Engineer: An arginine on one helix marks this site on cytochrome c from Alloacidobacterium, and the binder facing it is a nanobody.

The target sequence is: MMNCLRMFTVPRNLMIAALGALVFLTAGPAARSQTAPSTDAAGTFKSKCAVCHGADGAGTALGTRMHAPDLRSKEVQDQTPEALTKVITSGKNNMPAFGNRLDKDQIQKLVDYVKTLHTDSGAK

The starting nanobody is: QVQLVESGGGLVQAGGSLRLSCAASRSDVIVLLMGWYRQAPGKQRELVADILANGDAGYADSVKGRFTIARDNAKNTAYLQMNSLKPEDTAVYYCNAHILDDIYESLWGQGTQVTVSS

The two are predicted to dock like this:
Amino acid sequence: MMNCLRMFTVPRNLMIAALGALVFLTAGPAARSQTAPSTDAAGTFKSKCAVCHGADGAGTALGTRMHAPDLRSKEVQDQTPEALTKVITSGKNNMPAFGNRLDKDQIQKLVDYVKTLHTDSGAK
Amino acid sequence: QVQLVESGGGLVQAGGSLRLSCAASRSDVIVLLMGWYRQAPGKQRELVADILANGDAGYADSVKGRFTIARDNAKNTAYLQMNSLKPEDTAVYYCNAHILDDIYESLWGQGTQVTVSS
């Protein structure tokens, strides 16, 4: 039995391109800088702190196992910058000390970042 | 790069004992939590025991009173003492460690076979 090749159909919505210059955008290589540790406070928090504290400071399963406090809580947010600096530098309970891994400027920026984490942001 | 070095498995008679060890290959990293999971054939991997740097240990109900976990923080090494072994303890035992260096990693050992014959 004869196999019929059906007529070639042009796709629907074919526009007859009159003398339009169709410029195909060349996709250059998207070279993105992949820096595992970030130099800003948000990136440092994500890479070193969020595993226990969560990206929003609310905590994680690992942080709960380690008895980490909610960073957005009044208990944490009412602490002075100096008290938070001491905790990050020297450690406390199950939180490790970062004084040998981060310099003073990085720790100060982390303290400022932690102070931006408020419980009320999660409510509304 | 940190690796976990496991040892101590094998074949033992029911009622016997084994001691597993798991060492992080570097002592200059922060080990947040270390422990063991196990997986018997056809079963899901389950937590057996874990331990924090301060010695706070947790155990699965099925091993409480028979297994003891300890750690040596100077060597970044954990030990699982397994006493009064039962055929039901037969599994591959996987060390897990939560490591913080420049970045956080959850690392797994290659697994250690424990076989308890009746």

Numbering is sequential along each chain, with no antibody scheme. How do the two meet?

Analyst: Every structure and outcome here is computed rather than measured. That arginine, target R65, forms salt bridges with binder D50 and D56 in CDR2, which also reaches target M66 and N94. CDR1 lies against target L62, M66, P96 and R101, while CDR3 meets target K48, V51, L62, F98 and R101.

Engineer: What happens to the binder with L33Y and L100Y?

Analyst: That candidate scores far below the start and is dropped. Binder L33 in CDR1 originally rests against target L62 and R65, and L100 in CDR3 against target F98. The tyrosines may be too bulky, but the mutant's placement is too uncertain to read contacts from.

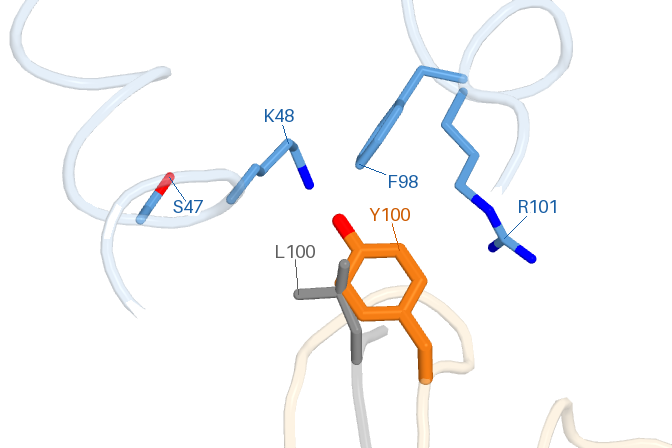
Binder L100Y is shown with target S47, K48, F98 and R101, with the old side chain gray, the new one orange and target residues blue. Here and below, any dashes link polar atoms that lie close in one sampled model; only those that persist from model to model count as bonds in the text.

Engineer: And V29I with G58K?

Analyst: The modelled interaction gets stronger, making this the best design so far. Binder position 29 in CDR1 only grazes target R101 either way. In CDR2, K58 lies against target R65, which glycine hardly reached. Both are positively charged, so any benefit plausibly comes from lysine's long hydrocarbon stem, though the pair doesn't separate the mutations.

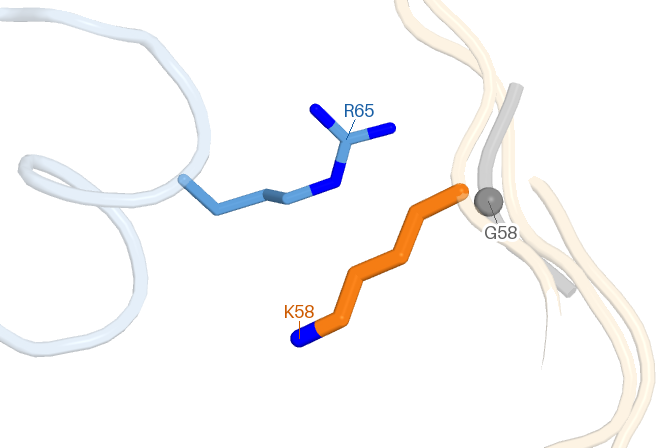
Binder G58K is shown with target R65.

Engineer: How about I29F and D102G?

Analyst: Together they are predicted to impair binding, so neither stays. Binder F29 loses the faint touch on target R101, and binder L52 leaves target N94. In CDR3, G102 keeps the backbone hydrogen bond to target K48. Removing a negative charge near that lysine, or loosening the loop, might contribute.

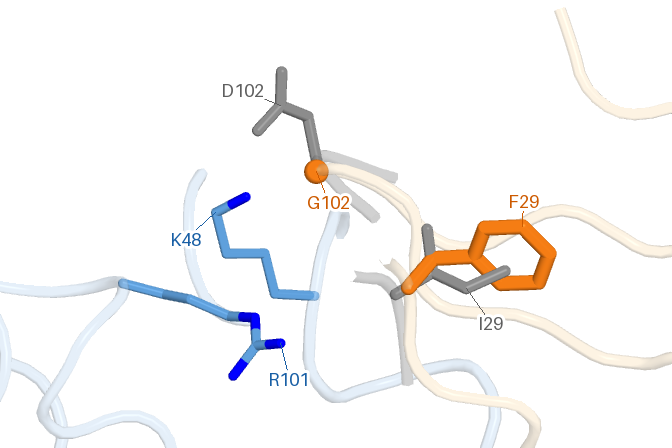
Binder D102G and I29F are shown with target K48 and R101.

Engineer: What about L33F with D56N?

Analyst: This candidate scores below the best design so far and is set aside. Binder F33 adds target M66 to its contacts, and binder N54 gains a backbone hydrogen bond to target N94. But binder N56 gives up aspartate's salt bridge and backbone hydrogen bond with target R65, and its hydrogen bond to H67. Either mutation could be responsible.

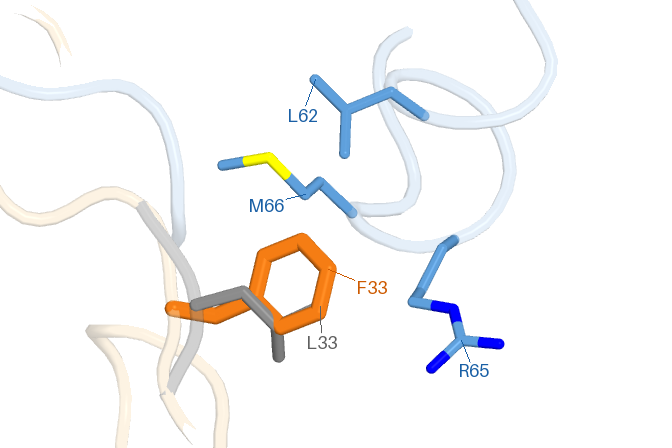
Binder L33F is shown with target L62, R65 and M66, with the old binder overlaid on the new pose.

Engineer: What do D28I and A53I do?

Analyst: The predicted binding is about the same, so they aren't kept. Binder 28 in CDR1 holds target R101 through a backbone hydrogen bond, which survives. In CDR2, A53 only brushes target N94, whereas I53 fits against M66, N94 and P96 and makes a backbone hydrogen bond with N94. Perhaps offsetting that, binder D56 releases target R65 and binder D102 loses its bond to target K48.

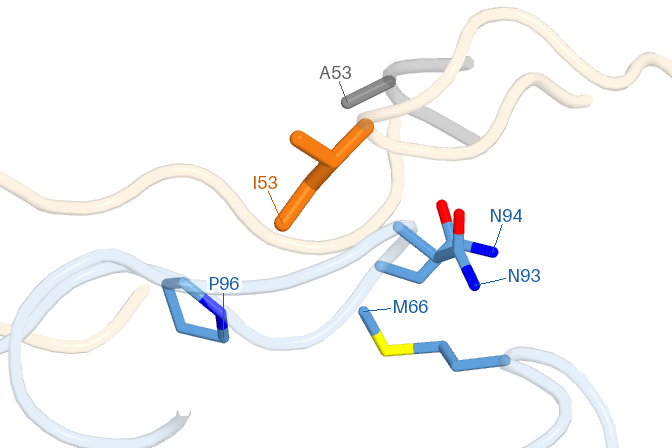
Binder A53I is shown with target M66, N93, N94 and P96.

Engineer: And A53P with S106N?

Analyst: These are predicted to improve binding, and both carry forward. Binder P53 nestles against target M66 and N94, binder N54 draws closer to N94, and binder I30 reaches target F98. Proline's ring may add surface while stiffening CDR2. The gain comes despite binder D56 losing its bonds to target R65 and H67. Binder 106 in CDR3 makes no lasting contact before or after, though an indirect effect remains possible.

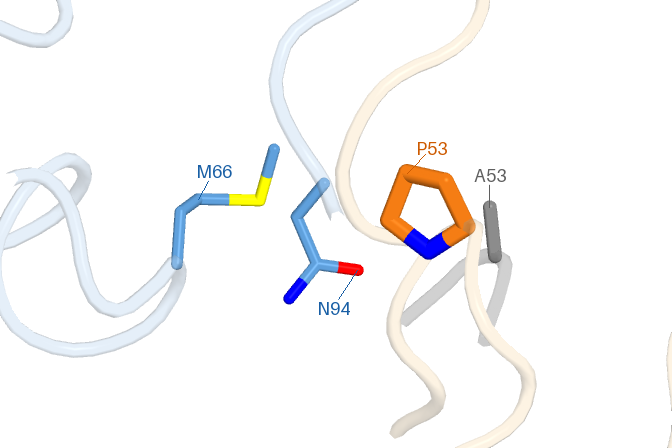
Binder A53P is shown with target M66 and N94.

Engineer: What does L52T do?

Analyst: It scores above the best design so far and replaces it. Binder L52 in CDR2 lay against target R65, M66 and N94. The smaller threonine leaves R65, keeps the other contacts and hydrogen-bonds to N94. Binder N54 also gains a hydrogen bond there, and binder D56 recovers its salt bridge and backbone bond with R65. A compact polar side chain seems to suit the asparagine's amide while letting its neighbors settle.

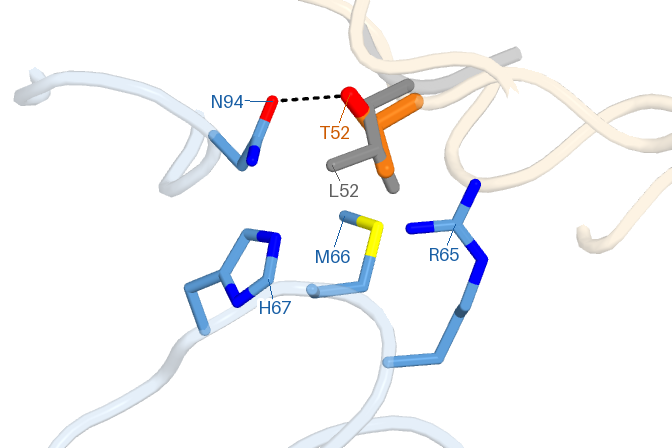
Binder L52T is shown with target R65, M66, H67 and N94.

Engineer: What comes of T52H and P53Q?

Analyst: The modelled interaction gets much weaker, so T52 and P53 stay. Binder H52 still touches target M66 and hydrogen-bonds to N94, now including its backbone. But Q53 abandons those residues and merely skims target P96. Binder N54 loses some of its hold on N94, and D56 its salt bridge with target R65. Extra bulk or the missing proline may unsettle CDR2.

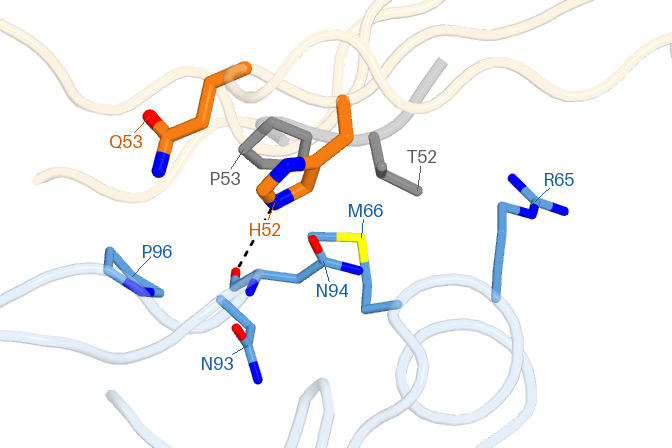
Binder T52H and P53Q are shown with target R65, M66, N93, N94 and P96.

Engineer: How do D56E and L100I fare?

Analyst: They score level with the best design so far, which stands. Binder E56 keeps aspartate's bonds to target R65 and H67 and also leans against H67. Binder I100 meets target K48 and F98, as leucine does in this design. Both mutations conserve the chemistry.

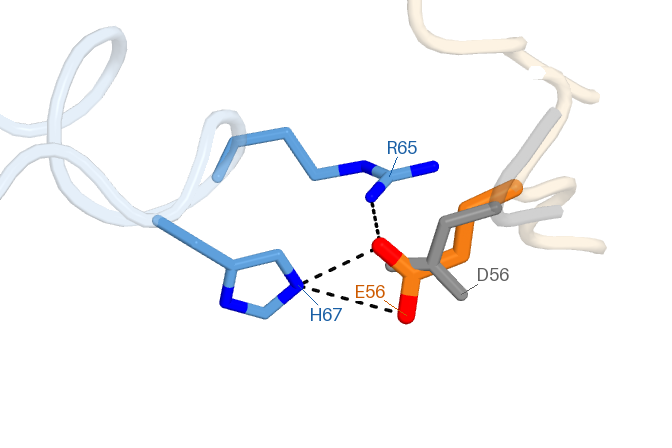
Binder D56E is shown with target R65 and H67.

Engineer: And D50M with Y104F?

Analyst: That pair is predicted to impair binding and is discarded. Binder M50 touches target R65 but cannot form aspartate's salt bridge. In CDR3, F104 keeps tyrosine's contact with target V51 and adds L62, while binder D102 loses its bond to target K48. The lost charge pairing is a plausible cause, but it isn't isolated.

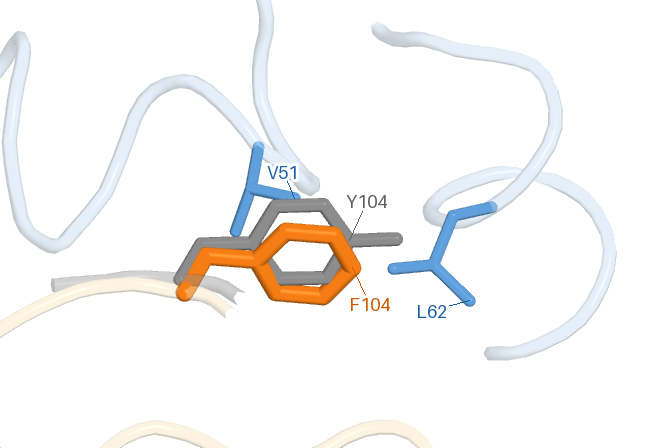
Binder Y104F is shown with target V51 and L62.

Engineer: What about D56E alone?

Analyst: The modelled interaction is essentially unchanged, and D56 stays. The longer acid again keeps the bonds to target R65 and H67, and its extra contact with H67 brings no evident gain. This suggests L100I is also roughly neutral.

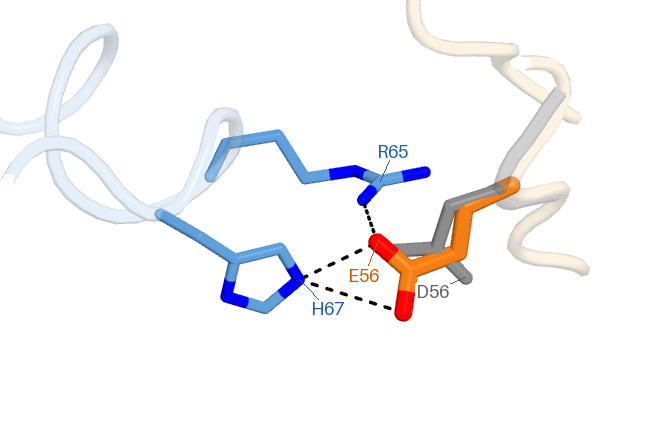
Binder D56E is shown with target R65 and H67.

Engineer: Does N54D with E105Q change anything?

Analyst: Predicted binding holds steady, and neither is adopted. Binder D54, similar in shape to asparagine, keeps the same contacts with target N94, although binder T52 loses its hydrogen bond there. Binder 105 in CDR3 has no consistent target contact in either form.

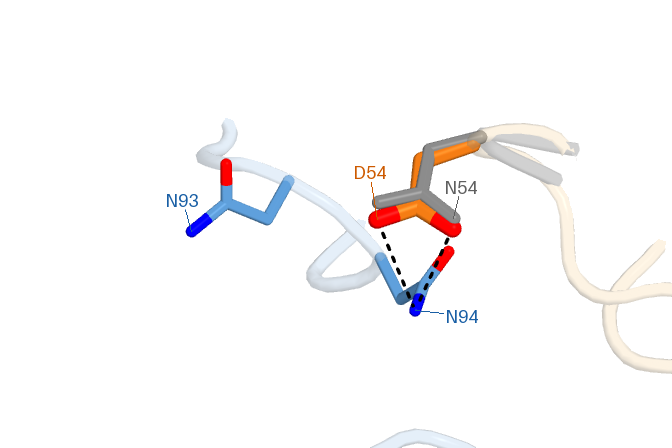
Binder N54D is shown with target N93 and N94.

Engineer: And I29L?

Analyst: It scores about the same, so isoleucine remains. Either side chain only grazes target R101, which probably leaves little for the branching to affect.

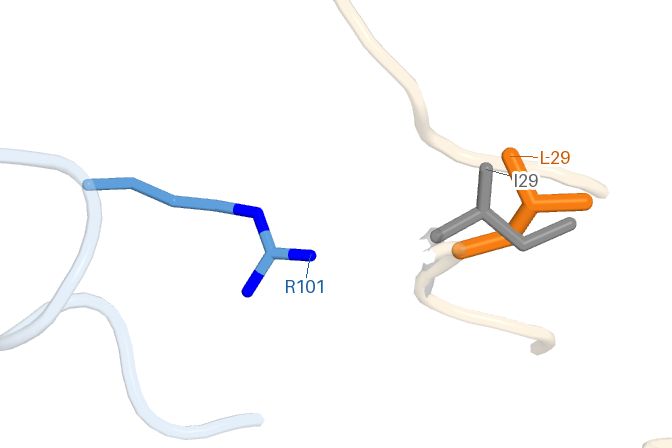
Binder I29L is shown with target R101.

Engineer: What about the reversion I29V?

Analyst: The modelled interaction is much the same, and I29 is retained. Valine also skims target R101, while binder D102 loses its bond to target K48 without apparent cost. That points to G58K as the source of the earlier gain, although the surrounding design has since changed.

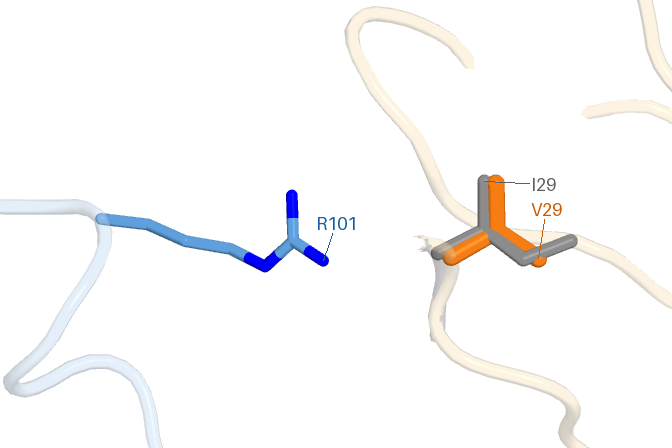
Binder I29V is shown with target R101.

Engineer: How does D56Q compare?

Analyst: It scores on a par with the best design so far and isn't taken up. Binder Q56 loses the salt bridge with target R65 and the hydrogen bond to H67, but keeps the backbone bond to R65 and hydrogen-bonds to target N94. The charge at 56 therefore looks dispensable here, perhaps because the new bond compensates.

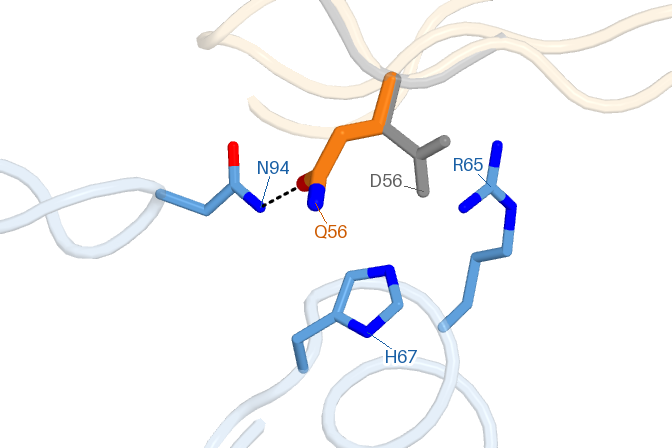
Binder D56Q is shown with target R65, H67 and N94.

Engineer: And D28T with L100W?

Analyst: The modelled interaction gets weaker, so both are dropped. Binder T28 keeps the backbone bond to target R101, and W100 adds R101 to leucine's contacts with K48 and F98. The contacts don't explain the decline, though tryptophan's bulk is a possibility.

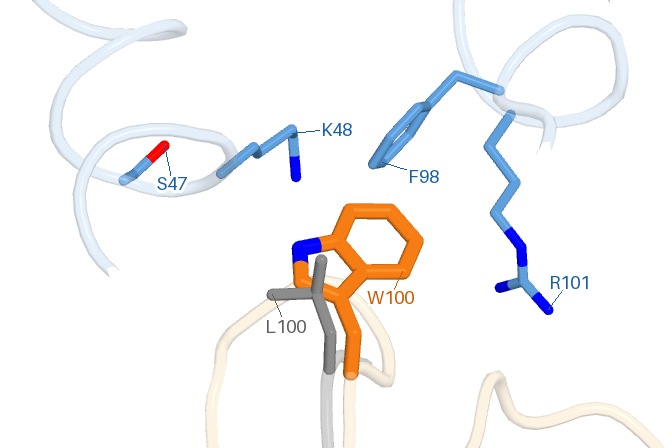
Binder L100W is shown with target S47, K48, F98 and R101.

Engineer: Which design comes out best overall?

Analyst: The one carrying V29I, L52T, A53P, G58K and S106N. It scores far above the start, and its interface is predicted with confidence.

Its sequence is: QVQLVESGGGLVQAGGSLRLSCAASRSDIIVLLMGWYRQAPGKQRELVADITPNGDAKYADSVKGRFTIARDNAKNTAYLQMNSLKPEDTAVYYCNAHILDDIYENLWGQGTQVTVSS

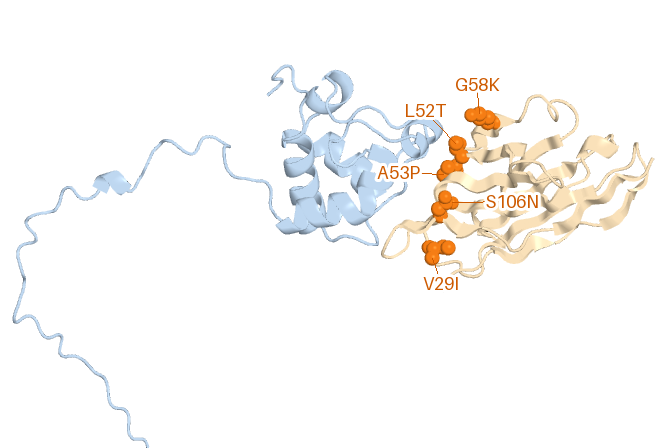
The whole final complex is shown with the target pale blue, the binder pale orange and the side chains that differ from the start as orange spheres.

Engineer: So what does this target want from a binder?

Analyst: The predictions favor a CDR2 fitted closely to target R65, M66 and N94. That means small, polar T52, the mutation with the clearest individual benefit, beside compact P53 and a hydrogen-bonding asparagine or aspartate at 54. Around R65, they favor keeping acidic D50 and long K58, while binder 56 accepts aspartate, glutamate or glutamine.

Binder I30, L32, L33, H98, L100 and Y104 cover the largely nonpolar surface formed by target V51, L62, M66, P96 and F98. Binder 28 and 102 add backbone hydrogen bonds at the edges, and 29 tolerates valine, leucine or isoleucine.

The predictions argue against aromatics at binder 29, 33 or 100, larger side chains at 52 and 53 together, and removing the acid at 50, though each warning rests on paired mutations. Extra contacts alone don't reliably strengthen the modelled interaction.